Client: The target is a helix-turn-helix transcriptional regulator from Synechococcales, possibly a single domain of it.

Target sequence: MPSLLPSLVTSPTELVSTAERVSPAEQRVLEHLRQGLSNKAIAAVLVLSHRTVESHVSSLLAKTGCGNRSQLLLWALGER

Starting binder: SEEEEEALARRRIRAFLRFLDNEFENEDEEMSEEQEANLAREFAREFLAQGVSPPTRKRMIEWLREAIAARPKHAKILQRVIEALQQ

Predicted starting complex, target first:
């Protein structure tokens, strides 16, 4: 039940904190992204299309509040 | 332990270098100088926020200098990381 934390939408800043809502598929992409892999390499490792990986990266950017892939890398390197 | 701290720092530097290599596979993708400076500062800050000890920081600077020699194309951003670590 706690996977639904919409009750925490009391703060706009907290609303853009998406680490708690990263899906399992997105988490797998993020784990390889933090190793420095390209979208093409991630697609090969996870046996996904390039388009699917791009979609996951776009979702991660939105959920983390990162404006680009380099910021997402840094976010991933700092994530616990 | 200091050994674990050093291993993590080295792993993160390798990931950063791999990222730079991959993001610039297409020669027409370039960051502005502001974007490079910002990225370098933020990368260095991640290590400082992790409480990296002075000995590990010195080793990181040595590794980054070696990386500049191996990757001259990235010298500018890597030098900015070194400068941020030497504050």
């Amino acid at each position: 039940m706690p996977s639904l934390l919409p009750s925490l939408v009391t703060s706009p800043t907290e609303l853009v904190s998406t680490a708690e809502r990263v899906s399992p598929a997105e988490q797998r992409v993020l784990e390889h992204l933090r190793q420095g892999l390209s979208n093409k390499a991630i697609a090969a490792v996870l046996v996904l299309s390039h388009r699917t990986v791009e979609s996951h990266v776009s979702s991660l950017l939105a959920k983390t509040g990162c404006g680009n892939r380099s910021q997402l890398l840094l976010w991933a390197l700092g994530e616990r | 332990s200091e050994e674990e701290e050093e291993a993590l720092a080295r792993r993160r530097i390798r990931a950063f270098l791999r990222f730079l290599d991959n993001e610039f596979e297409n020669e027409d993708e370039e960051m502005s100088e502001e974007q490079e400076a910002n990225l370098a500062r933020e990368f260095a800050r991640e290590f400082l926020a992790q409480g990296v000890s002075p000995p590990t920081r010195k080793r990181m600077i040595e590794w980054l200098r070696e990386a500049i020699a191996a990757r001259p194309k990235h010298a500018k951003i890597l030098q900015r990381v070194i400068e941020a670590l030497q504050q």

All structures and effects here come from computed predictions, and none from measurement. What does F19H do in the first round?

Consultant: Phe19, in the binder's first helix, rests against the target's Arg69, Ser70 and Leu73. Histidine there is predicted to boost binding greatly. His19 stays against Ser70 and Leu73 and adds a hydrogen bond to Ser70, although its contact with Arg69 goes, as does the salt bridge from binder Glu23 to that arginine. A ring with polar nitrogens probably suits a spot where a hydroxyl lies beside a leucine. This design becomes the reference for the next comparison.

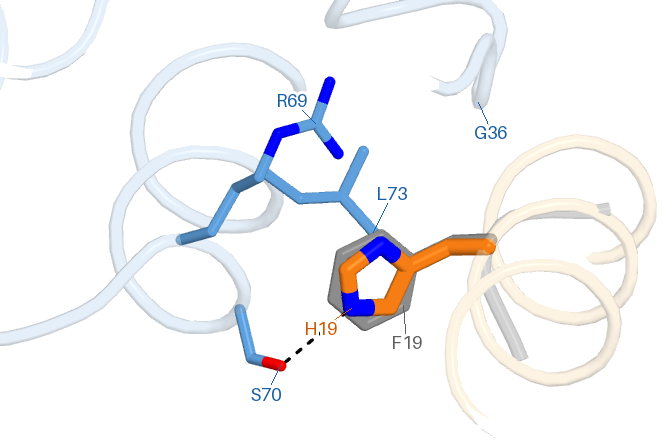
F19H near the target's Ser70 and Leu73, with the old side chain in gray, the new one in orange and target residues in blue. Only one of the repeated predictions is pictured each time, with dashes for its possible hydrogen bonds; a bond that most other predictions lack is treated as absent in the text.

Client: What about A15I?

Consultant: Ala15, one turn earlier in that helix, touches the target's Gln35. With isoleucine, the modelled interaction is about the same. Ile15 also touches Gln35, while binder Arg12 stops packing against the target's Leu77. The extra bulk finds no new partner, and the reference stays as it is.

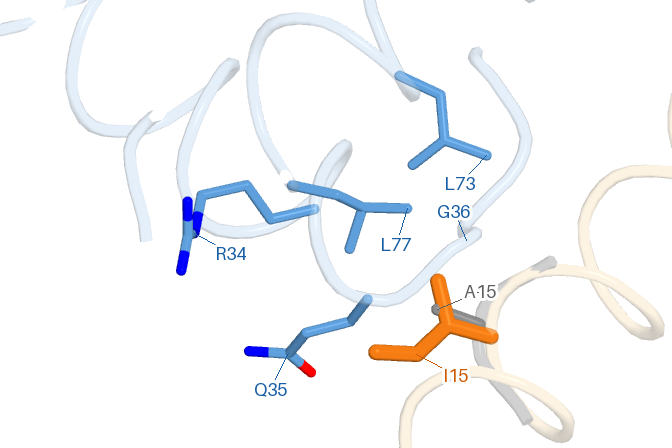
A15I beside the target's Gln35, Leu73 and Leu77.

Client: And E23L?

Consultant: Glu23, also in the first helix, now only grazes the target's Arg69. Leucine is predicted to improve binding. Leu23 merely brushes the target's Ser70, but binder His19 gains contact with Arg69. Removing a charge that has already lost its salt bridge may cost little and let the neighbouring ring settle better. E23L joins F19H in the reference.

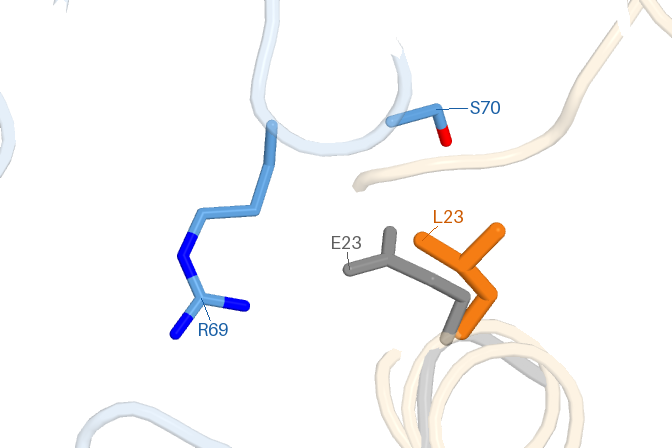
E23L with the target's Arg69 and Ser70.

Client: How does R12Q fare?

Consultant: Arg12, in the first helix, donates a hydrogen bond to the backbone of the target's Leu77. The glutamine variant is much less likely to bind, by the model. Gln12 keeps that bond and even lies against Leu77, but the binder sits differently and its His19 loses Arg69. Arginine's length or charge may help set the orientation, so preserving the bond alone seems insufficient. Arg12 stays.

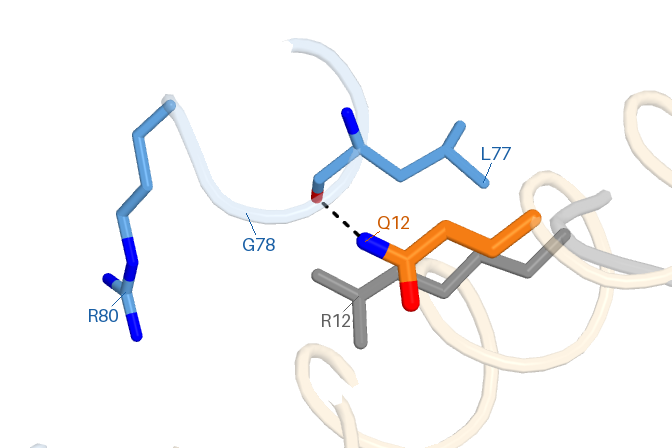
R12Q near the target's Leu77, Gly78 and Arg80.

Client: What happens with A49R?

Consultant: Ala49 lies in a binder loop and makes no consistent contact with the target. Arginine is predicted to diminish binding sharply. It only skims the target's Gly78, which doesn't explain so large an effect. A long, charged side chain may be awkward near the target's Arg80, but that is a guess. The alanine is kept.

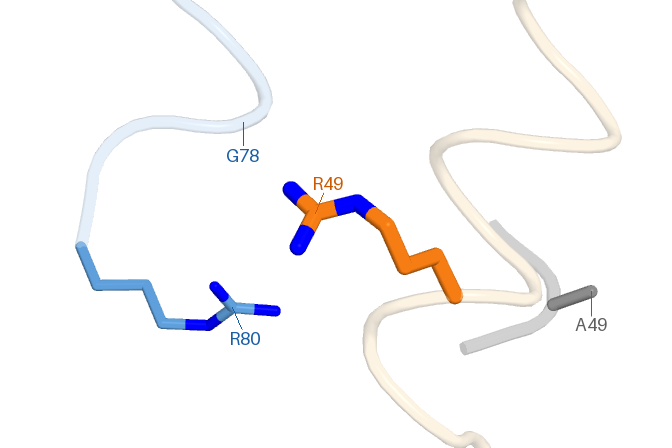
A49R near the target's Gly78 and Arg80, with the old binder laid onto the new pose.

Client: What does A15I do now that the binder carries Leu23?

Consultant: Ala15 still touches the target's Gln35. This time the modelled interaction gets stronger. Ile15 reaches the target's Leu77 as well as Gln35, while binder Arg12 loses its hydrogen bond to Leu77 and binder Phe43 loses contact with that leucine. The branched hydrocarbon plausibly takes over the job of covering it. Since the same substitution was neutral before E23L, its value appears to depend on its surroundings. The reference now carries F19H+E23L+A15I.

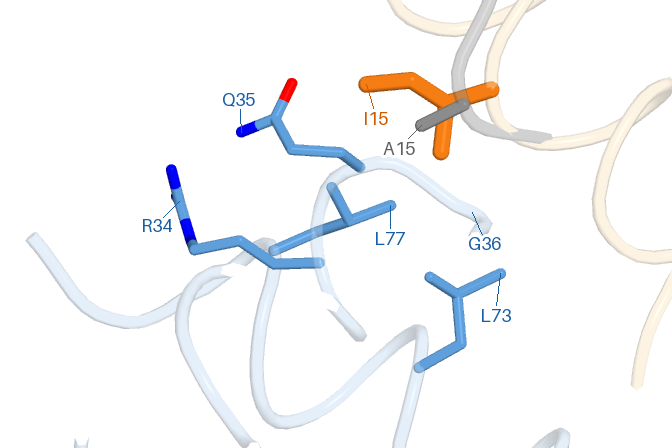
A15I on the Leu23 binder, with the target's Gln35, Leu73 and Leu77.

Client: What comes of L64A?

Consultant: Leu64 belongs to the binder's third helix and has no lasting contact with the target. Shortening it is predicted to impair binding severely. Ala64 makes no contact either, yet the second helix suffers: binder Glu42 leaves the target's Leu74, and binder Phe47 leaves Leu74 and Gly78. The leucine may support the core that holds this helix in place. It remains in the reference.

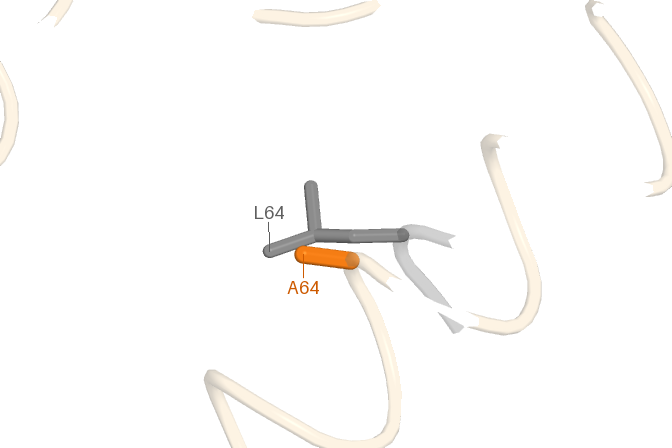
L64A, with no target residue close enough to be drawn.

Client: And F47Y?

Consultant: Phe47, in the second helix, lies across the target's Leu74, Leu77 and Gly78. With tyrosine, the modelled interaction gets weaker. Tyr47 retains only Leu77. The added hydroxyl probably fits poorly on a patch made of leucines and a glycine, nudging the ring away. Phenylalanine stays.

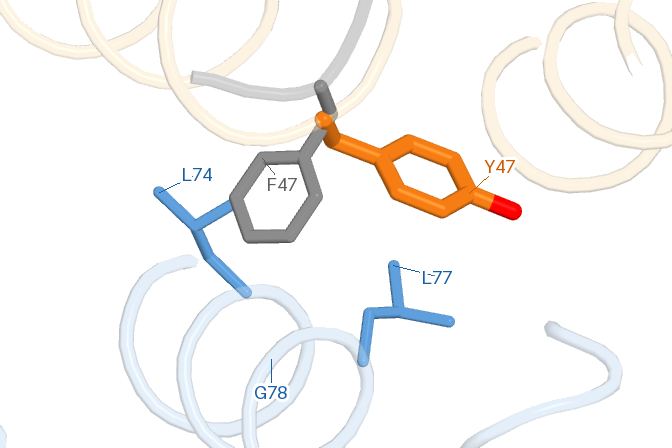
F47Y with the target's Leu74, Leu77 and Gly78.

Client: What does H19Y give?

Consultant: Binder His19 hydrogen-bonds to the target's Ser70 and nestles against both it and Leu73. Tyrosine makes the design far less likely to bind, by the model. The complex is too uncertain to assign new contacts. Tyrosine can form hydrogen bonds too, but its hydroxyl lies much farther out than histidine's nitrogens, perhaps too far for this site. His19 is retained.

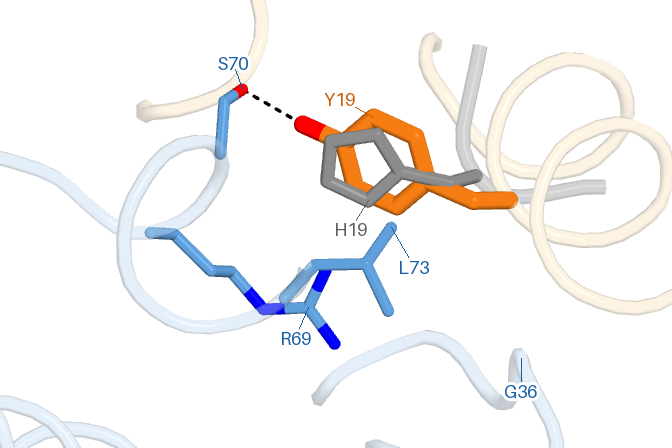
H19Y near the target's Arg69, Ser70 and Leu73.

Client: Where does E83A lead?

Consultant: Glu83 is in the binder's fourth helix, with no regular partner on the target. Alanine is predicted to diminish binding greatly. It has no partner either, but the binder changes position and its Phe47 comes off the target's Leu74 and Gly78. The effect looks indirect, and the contacts don't reveal its cause. The reference is unchanged.

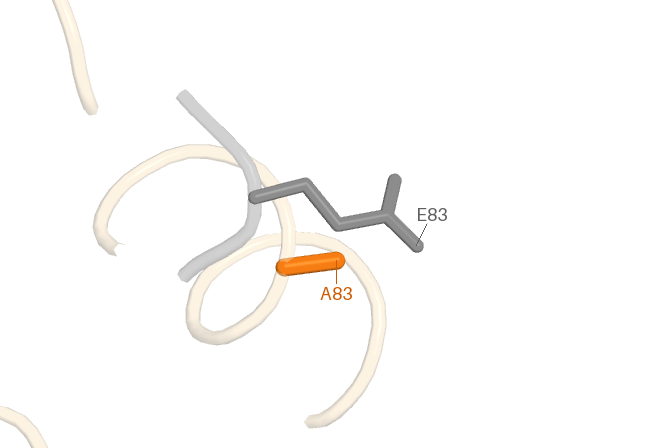
E83A, with no target residue near enough to show.

Client: How about E29T?

Consultant: Glu29, in the loop after the binder's first helix, leans on the target's Asn68. The modelled interaction gets much weaker with threonine. Thr29 no longer holds any target contact, and binder Phe47 again loses Leu74 and Gly78. A short, branched side chain may fail to reach Asn68, or may reshape the loop leading to the second helix. Glu29 stays.

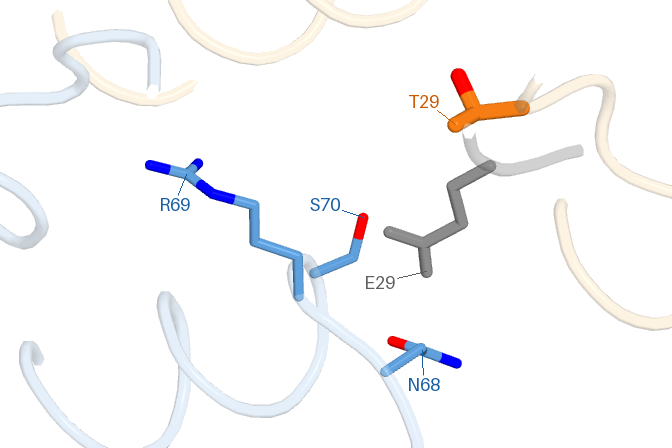
E29T near the target's Asn68, Arg69 and Ser70.

Client: What about H19S?

Consultant: This replaces the binder histidine that bonds to the target's Ser70 and covers Leu73. Serine is predicted to impair binding heavily, and no reliable arrangement of the complex emerges. It is polar, but probably too short to make the same bond while covering the leucine. The reference keeps histidine.

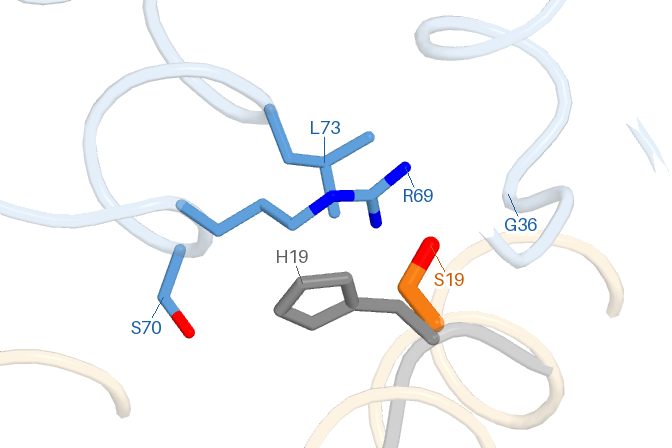
H19S laid onto the earlier design's pose, with the target's Arg69, Ser70 and Leu73.

Client: And H19F, which restores the starting residue?

Consultant: Again the histidine's contacts with the target's Ser70 and Leu73 are at stake. By the model, the phenylalanine variant is far less likely to bind, and its placement is uncertain. Its ring cannot supply the hydrogen bond. Taken with tyrosine and serine, this suggests that the site needs both a compact ring and a well-placed polar atom. His19 stays.

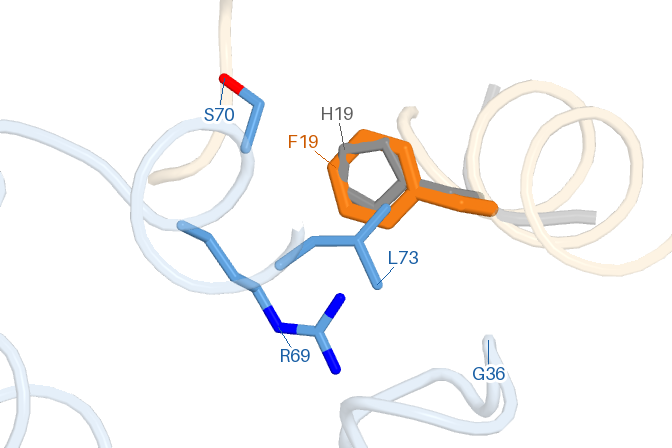
H19F beside the target's Arg69, Ser70 and Leu73.

Client: What is the effect of R11Y?

Consultant: Arg11, in the first helix, makes only glancing contact with the target's Gln35. Tyrosine is predicted to diminish binding substantially. Tyr11 finds no stable partner, the binder moves, and its Glu42 and Phe47 lose the target's Leu74, with Phe47 also leaving Gly78. The faint original contact hardly accounts for this, though a flexible, charged residue may suit this edge. Arg11 is kept.

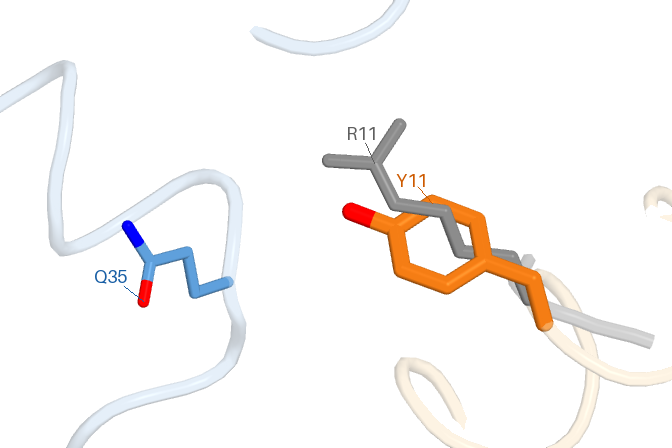
R11Y with the target's Gln35.

Client: And R12Y next door?

Consultant: In the current reference, binder Arg12 just brushes the target's Leu77. The modelled interaction becomes far weaker with tyrosine, and the binder cannot be placed with confidence. Both glutamine and tyrosine remove the positive charge and the long, flexible reach, so either feature may matter more than the visible contact implies. The arginine remains.

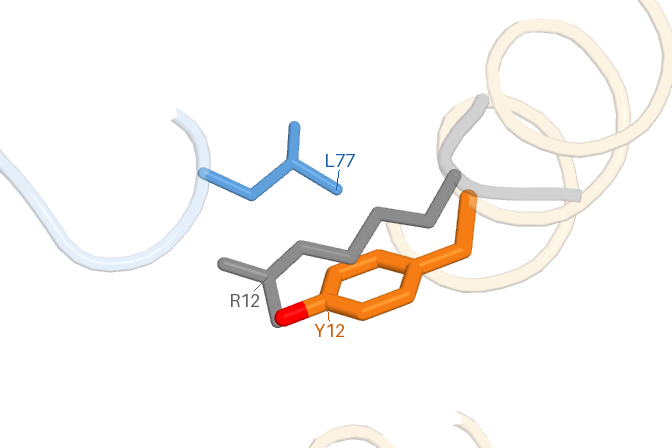
R12Y laid onto the earlier design's pose, with the target's Leu77.

Client: What does N22F do?

Consultant: Asn22, in the first helix, hydrogen-bonds to the backbone of the target's Gly36 and rests against Ser38. Phenylalanine is predicted to impair binding drastically, leaving no trustworthy picture of the complex. A bulky nonpolar ring cannot replace the amide's bond and probably crowds this target loop. Asn22 stays.

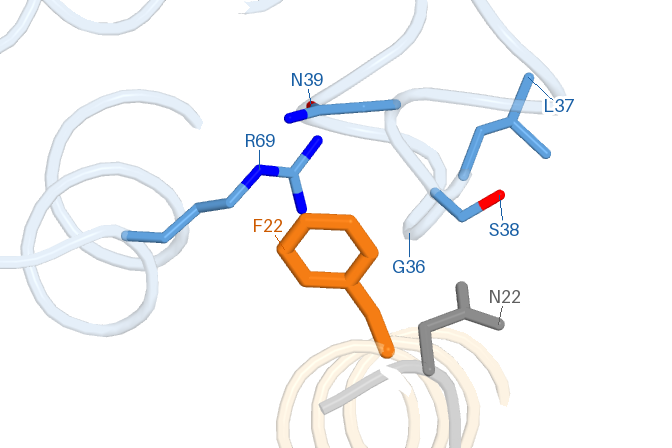
N22F laid onto the earlier design's pose, near the target's Gly36, Leu37 and Ser38.

Client: How does L39T turn out?

Consultant: Leu39, in the binder's second helix, fits against the target's Ser70 and Leu74. With threonine, the design is much less likely to bind, by the model. Thr39 scarcely reaches Ser70 and misses Leu74, while binder Phe47 loses Leu74 and Gly78. The shorter, more polar side chain probably leaves a gap over the hydrophobic patch. Leucine is retained.

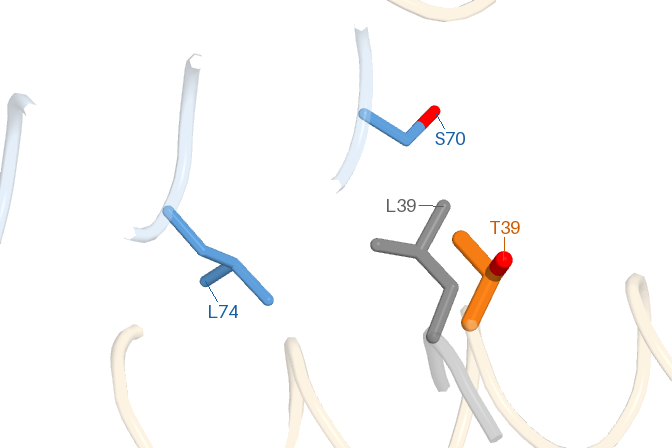
L39T with the target's Ser70 and Leu74.

Client: Which design comes out best overall?

Consultant: The one carrying F19H+E23L+A15I. It is predicted to bind far better than the starting design, and its interface is modelled with confidence.

Its sequence is: SEEEEEALARRRIRIFLRHLDNLFENEDEEMSEEQEANLAREFAREFLAQGVSPPTRKRMIEWLREAIAARPKHAKILQRVIEALQQ

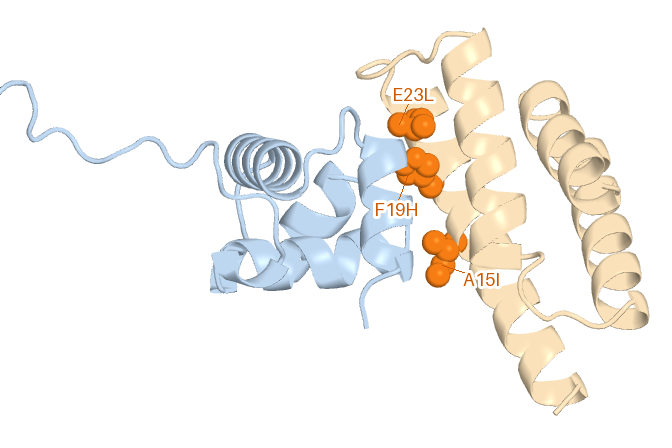
The whole final complex, with the target in pale blue, the binder in pale orange and the side chains that differ from the start as orange spheres.

Client: So what does this target want from a binder?

Consultant: The predictions favor a first helix that combines polar and hydrophobic contacts. Histidine at binder position 19 bonds to the target's Ser70 while covering Leu73. Binder Arg18 and Asn22 donate hydrogen bonds to the target backbone at Gln35 and Gly36, though Arg18 is never varied. Isoleucine at 15 spans the target's Gln35 and Leu77, and helps once leucine replaces glutamate at 23.

On the second helix, they favor nonpolar side chains with enough reach: Leu39 over the target's Ser70 and Leu74, and Phe47 over Leu74, Leu77 and Gly78. Binder Glu42 and Phe43 also lie against Leu74, and loop residue Glu29 meets the target's Asn68.

They argue against serine or larger rings at binder position 19, a bulky ring at 22, and threonine at 29 or 39 or tyrosine at 47. They also favor keeping the binder's Arg11, Arg12, Ala49, Leu64 and Glu83. These residues touch the target little or not at all, yet every substitution tried there sharply lowers predicted binding.